# Shaping a nanobody against an RNA polymerase delta domain

The target is the HTH HARE-type domain of the probable DNA-directed RNA polymerase subunit delta from Listeria welshimeri serovar 6b.

Target sequence: LSLIDVAHFILEQRKETILFPELVKEIQAFLGLKDAEIRERLVQFYTDMNIDGNFISLGNNMWGLRAW

Starting nanobody, numbered sequentially along the chain: QVQLQESGGGLVQAGGSLRLSCTTSGFLSSLFGLSWFRQAPGEEREFVGAIVAGDGSTYYADSVKGRFTISRDNAKNTFYLQMNSLKTEDTAVYYCAAGAWDPDTRRYIGGADYWGQGTQVTVSS

All structures and binding changes here are computed predictions, not measurements.

## The CDR3 and CDR1 edges

Does the nanobody mutant D113->N lose affinity? No, predicted affinity is preserved, and the starting design remains the incumbent. In CDR3, the aspartate rests against target P21 and hydrogen-bonds to target N61. Asparagine keeps P21, adds target L19 and bonds to the backbone of target N60 instead, suggesting that the negative charge is dispensable.

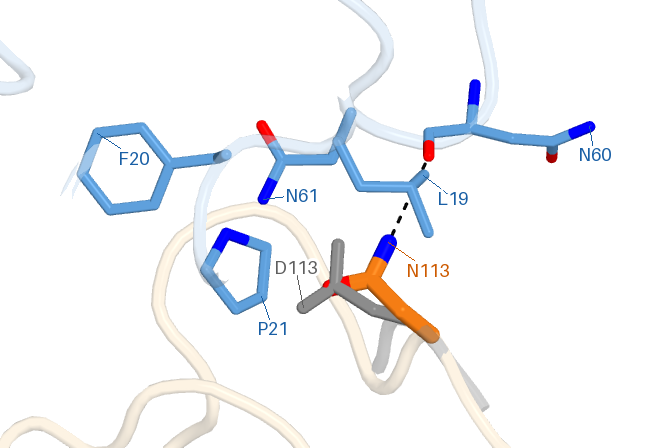
D113->N beside target L19, F20, P21, N60 and N61, with the old side chain gray, the new one orange and target residues blue. Throughout, dashed lines are the polar contacts of just the one model drawn; the text follows the consensus of the predictions, so the two can differ.

Can you tell me what F27->Q/S30->K does to affinity? It lowers predicted affinity slightly, so neither substitution stays. In CDR1, glutamine gives up the phenylalanine's contact with target K25, while lysine trades the serine's hydrogen bonds to target D35 and R39 for a graze of D35. Either loss could account for the dip.

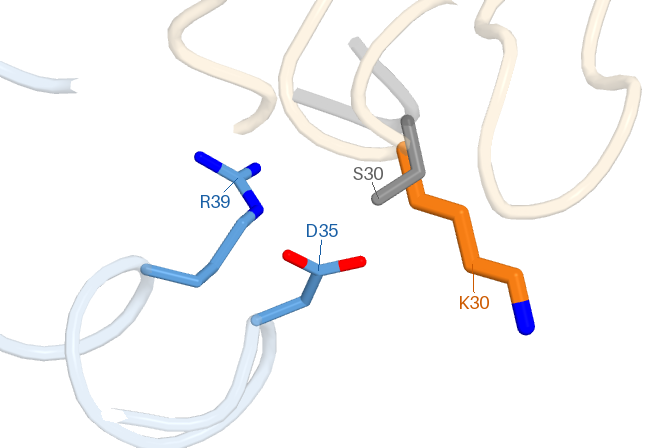
S30->K beside target D35 and R39.

Should G111->Q go into the affinity-maturation round? It is optional: predicted binding seems unaffected, and the incumbent keeps glycine. Where this CDR3 glycine only brushes target N61, glutamine lies against both N60 and N61. Other contacts form too, but binder A100 leaves target F20 and binder I109 loses its backbone bond to N61, so gains and losses may cancel.

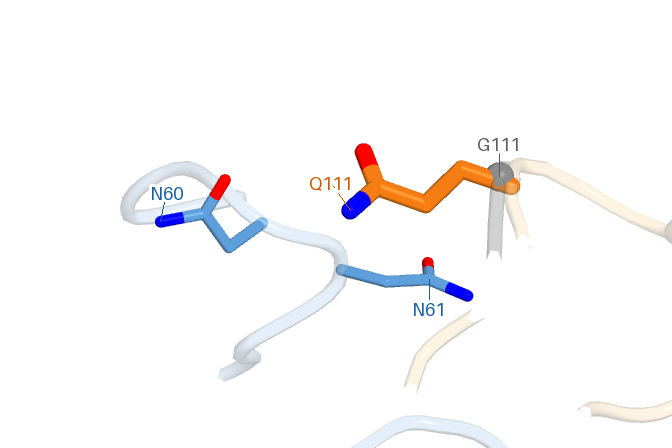
G111->Q beside target N60 and N61.

What is the impact of D102->F/Y114->F on binding strength? Predicted strength falls sharply, and the pair is dropped. In the incumbent's CDR3, D102 sits against target V43, while Y114 covers target L19 and P21 and hydrogen-bonds to E22. The mutant cannot be placed reliably on the target. Losing the carboxylate or the tyrosine hydroxyl might be responsible, but we cannot separate them.

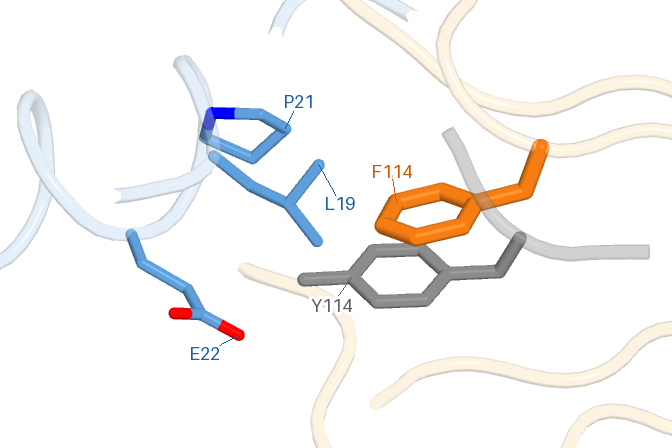
Y114->F with target L19, P21 and E22.

What is your call on G110->P/G111->D: keep, cut or indifferent? Cut; modelled binding is far worse. Both CDR3 glycines skim target N61, and G110 also skims target Y46. The mutant's placement is too uncertain to read contacts from. Proline restricts the backbone and aspartate adds charge, so the loop may no longer fit this surface.

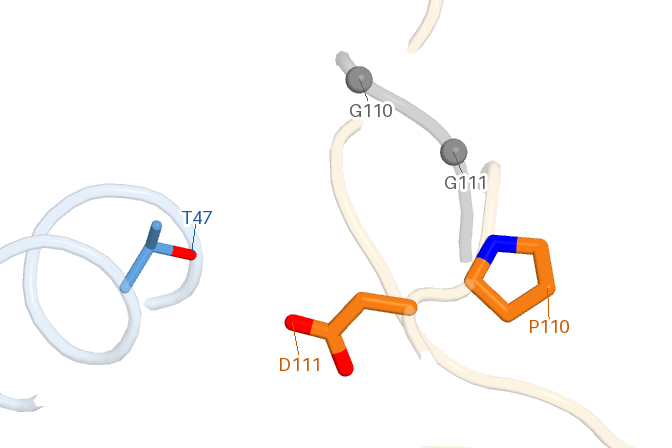
G110->P/G111->D with target T47, the old binder laid onto the new pose.

## In and around the hydrophobic patch

Which binds more tightly, V52->S/Y108->F or the incumbent? The mutant is predicted to, by a wide margin, and it becomes the incumbent. Neither position 52 in CDR2 nor position 108 in CDR3 holds a lasting target contact, before or after, so contacts do not explain the gain. An effect on loop shape is possible, though neither substitution can take the credit alone.

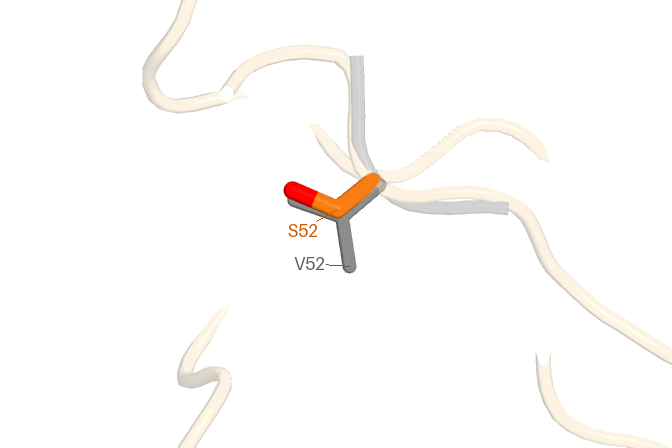
V52->S, with no target residue near enough to draw.

Does W101->F/I109->W lose affinity? Yes, the predicted loss is large, and the incumbent stands. Binder W101 has no stable contact, but I109 nestles among target F20, L42, V43 and Y46, its backbone bonded to target N61. Tryptophan may be too bulky for that hydrophobic patch. However, the mutant has no dependable binding geometry, and shrinking residue 101 could also disturb CDR3.

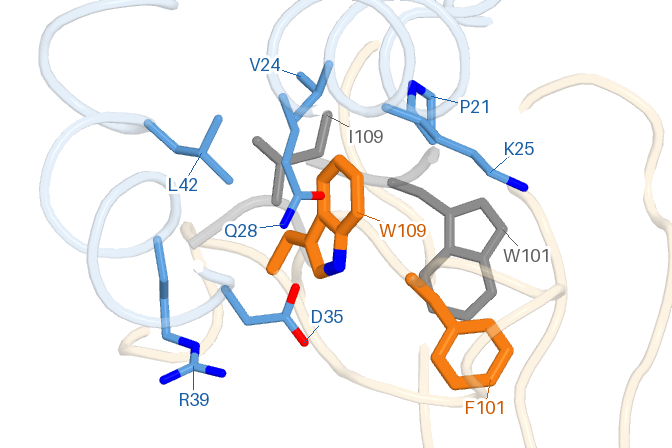
W101->F/I109->W with target P21, V24, K25, Q28, D35, R39 and L42, the old binder laid onto the new pose.

What does F32->Y/G54->S do to affinity? It lowers computed affinity, so the incumbent is unchanged. Either ring at CDR1 position 32 leans on target P21, and serine at CDR2 position 54 adds only a glancing contact with target R39, where glycine has none. These contacts offer no clear cause.

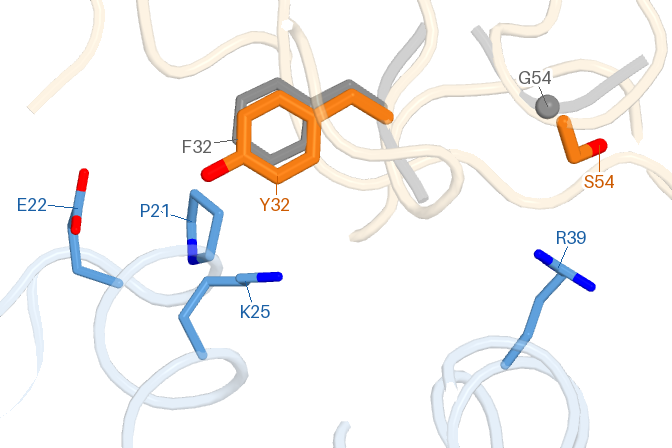
F32->Y/G54->S with target P21, E22, K25 and R39.

Should F32->Y go forward by itself? No; it seems to undermine predicted binding. The ring still meets target P21, so the added hydroxyl is enough to do harm in this background. Perhaps it sits where it sheds water without finding a hydrogen-bond partner.

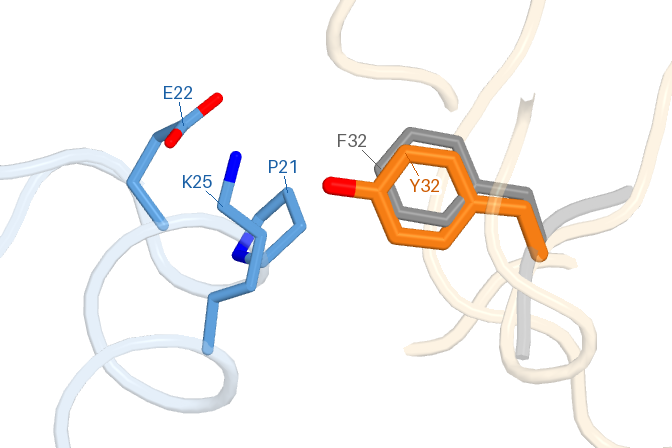
F32->Y with target P21, E22 and K25.

How does S30->H/G110->Y/Y114->N affect binding strength? Expected strength drops steeply, and all three substitutions are discarded. In the incumbent, S30 hydrogen-bonds to target D35 and R39, G110 grazes target Y46 and N61, and Y114 lies over target L19, P21 and E22, bonding to the last. The mutant yields no trustworthy arrangement. Crowding at the two small residues and loss of the ring at 114 are all plausible causes.

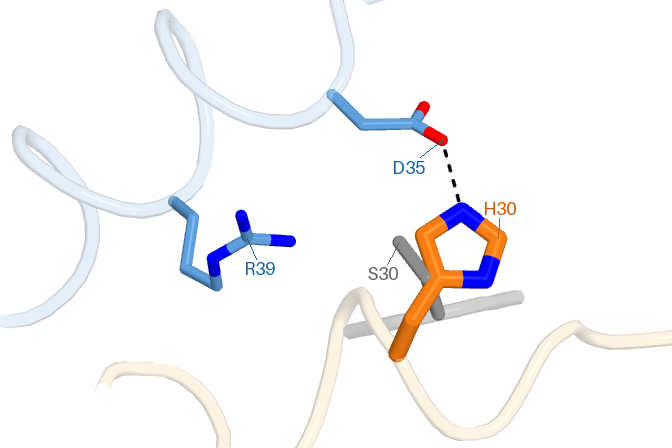
S30->H with target D35 and R39.

Keep, cut or indifferent on F27->D/L31->V/I109->M? Cut; predicted binding worsens. Binder D27 still meets target K25 and adds a backbone hydrogen bond, and M109 retains the isoleucine's partners. Binder L31, however, spans target D35, I38, R39 and L42, whereas valine reaches V24 and L42. Among other shifts, binder S30 loses its bond to D35. A looser hold on that helix may explain the result, though no substitution is isolated.

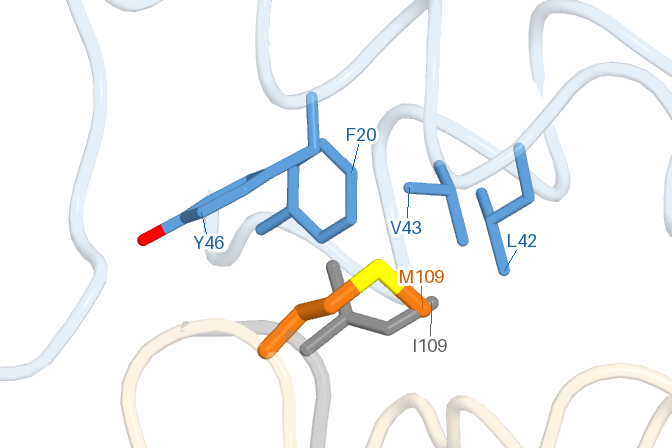
I109->M with target F20, L42, V43 and Y46.

Compare F32->Y/G54->S/A100->L with the incumbent: which binds more tightly? The mutant does in the prediction, and all three substitutions carry forward. Binder Y32 stays on target P21 and S54 brushes target R39. In CDR3, A100 reaches only target F20, whereas leucine extends across F20, P21 and V24. Since the other two substitutions lose ground without it, leucine makes the difference, probably by covering more hydrophobic surface.

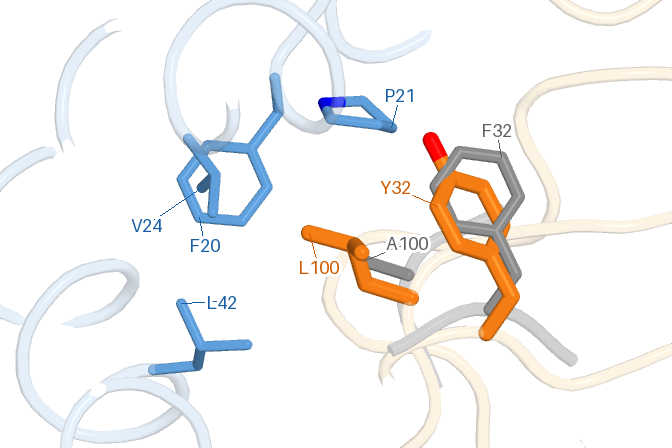
A100->L and F32->Y with target F20, P21, V24 and L42.

## CDR2 and the contacts along the target's helices

Does A53->V lose affinity? No, it gains slightly in predicted affinity and becomes the incumbent. Neither alanine nor valine at this CDR2 position keeps in touch with the target, so the contacts leave this small gain unexplained.

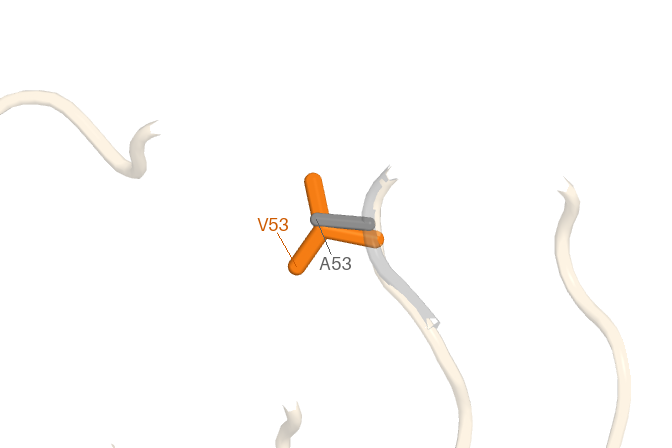
A53->V, with no target residue close enough to show.

Can you say what D102->K does to affinity? It lowers predicted affinity greatly, so aspartate stays. Both side chains touch target V43, but in the mutant binder Y32 leaves target P21 and binder I109 loses its backbone bond to target N61, despite new contacts elsewhere. A positive charge may be unwelcome beside the helix that carries target R39.

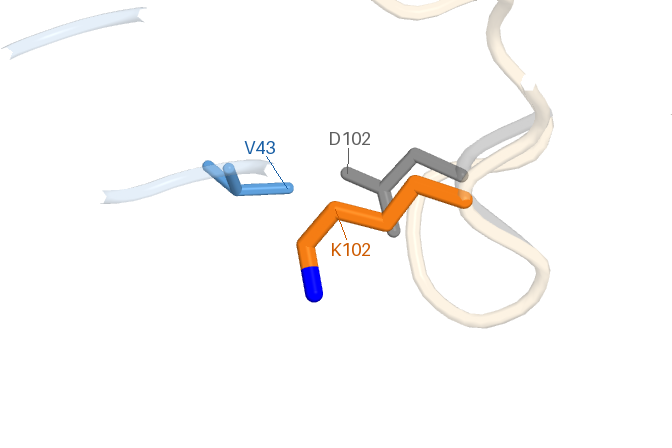
D102->K beside target V43.

Should the reversion Y32->F join the maturation round? It is optional; modelled binding seems unaffected, and tyrosine remains. Both rings rest on target P21, while binder Q1 exchanges a backbone bond to target E22 for simple contact. The earlier cost of tyrosine thus appears to depend on its surroundings, possibly because binder L100 now shares P21.

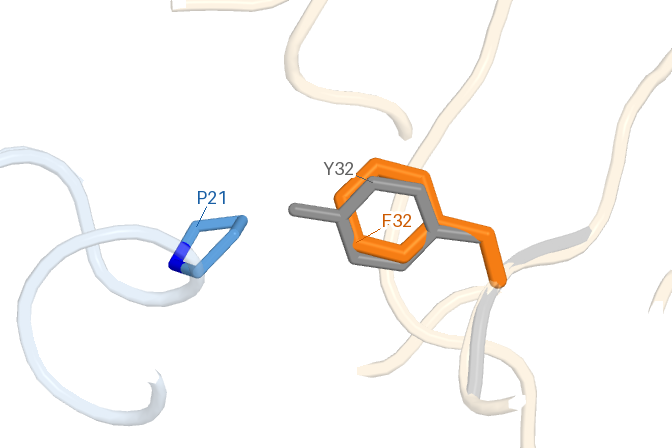
Y32->F beside target P21.

What impact does I109->P have on binding strength? Computed strength decreases sharply, and isoleucine is retained. Isoleucine here engages target L42, V43 and Y46 and bonds through its backbone to target N61. Proline keeps only Y46, and binder S30 also loses bonds to target D35 and R39. Proline's short reach and lack of a backbone NH probably both matter.

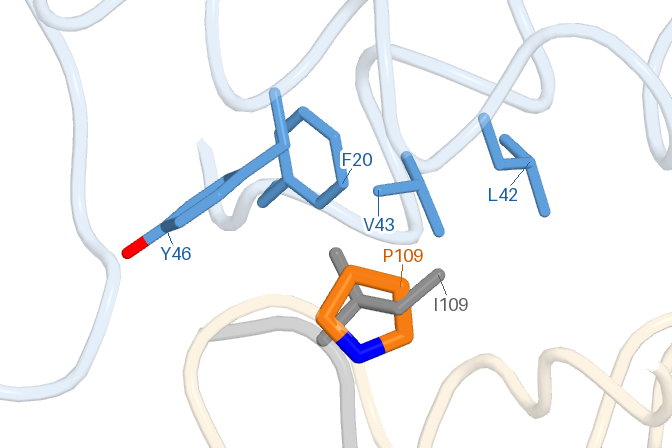
I109->P with target F20, L42, V43 and Y46.

What is your call on S54->W/D102->L/G110->T? Cut; predicted binding is far worse. Binder W54 lies against target A36 and R39, where serine only brushes R39, and L102 keeps target V43. T110 replaces the glycine's faint contacts by meeting target F20 and Y46 and bonding to N61. Yet binder S30 loses bonds to target D35 and R39, and binder Q1 loses its bond to target E22. The added bulk may displace these polar contacts, or the missing charge at 102 may be the cost.

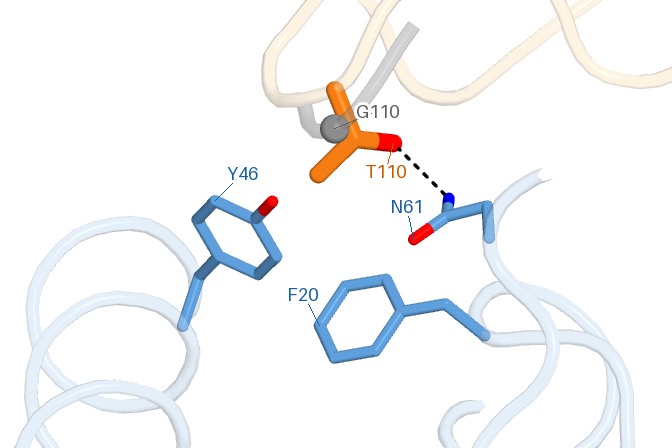
G110->T with target F20, Y46 and N61.

## The interface as a whole

The best design carries F32->Y/V52->S/A53->V/G54->S/A100->L/Y108->F. It is predicted to bind far better than the start, with a confidently modelled interface.

Final sequence: QVQLQESGGGLVQAGGSLRLSCTTSGFLSSLYGLSWFRQAPGEEREFVGAISVSDGSTYYADSVKGRFTISRDNAKNTFYLQMNSLKTEDTAVYYCAAGLWDPDTRRFIGGADYWGQGTQVTVSS

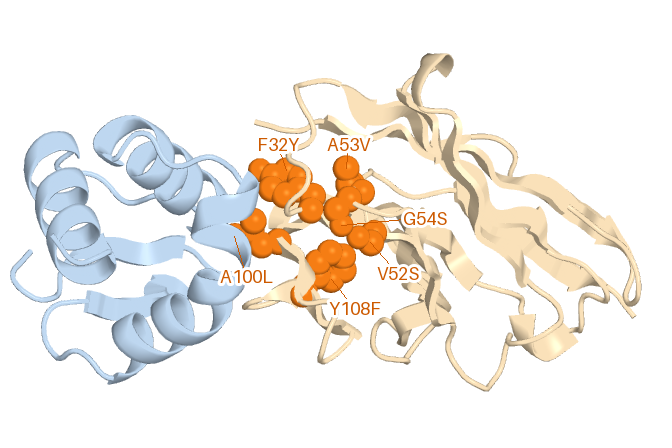
The final complex, with the target pale blue, the binder pale orange and side chains that differ from the start as orange spheres.

So what does this target want? The predictions favor aliphatic side chains on its hydrophobic face: binder L100 over target F20, P21 and V24, binder I109 against target L42, V43 and Y46, and binder L31 along target I38 and L42. Around them, the favored design keeps a small polar S30 for target D35 and R39, an acidic D102, and aromatic rings at 32 and 114 beside target P21. Binder position 113 accepts aspartate or asparagine. Away from direct contact, the predictions favor the binder's S52 and F108 as a pair, and V53 slightly.

They argue against proline at binder position 109, lysine at 102, and tyrosine at 32 while 100 is still alanine. Every mutant that replaces binder S30, G110 or Y114 also fares worse, though always alongside other substitutions, so keeping these is a reasonable precaution rather than a proven rule.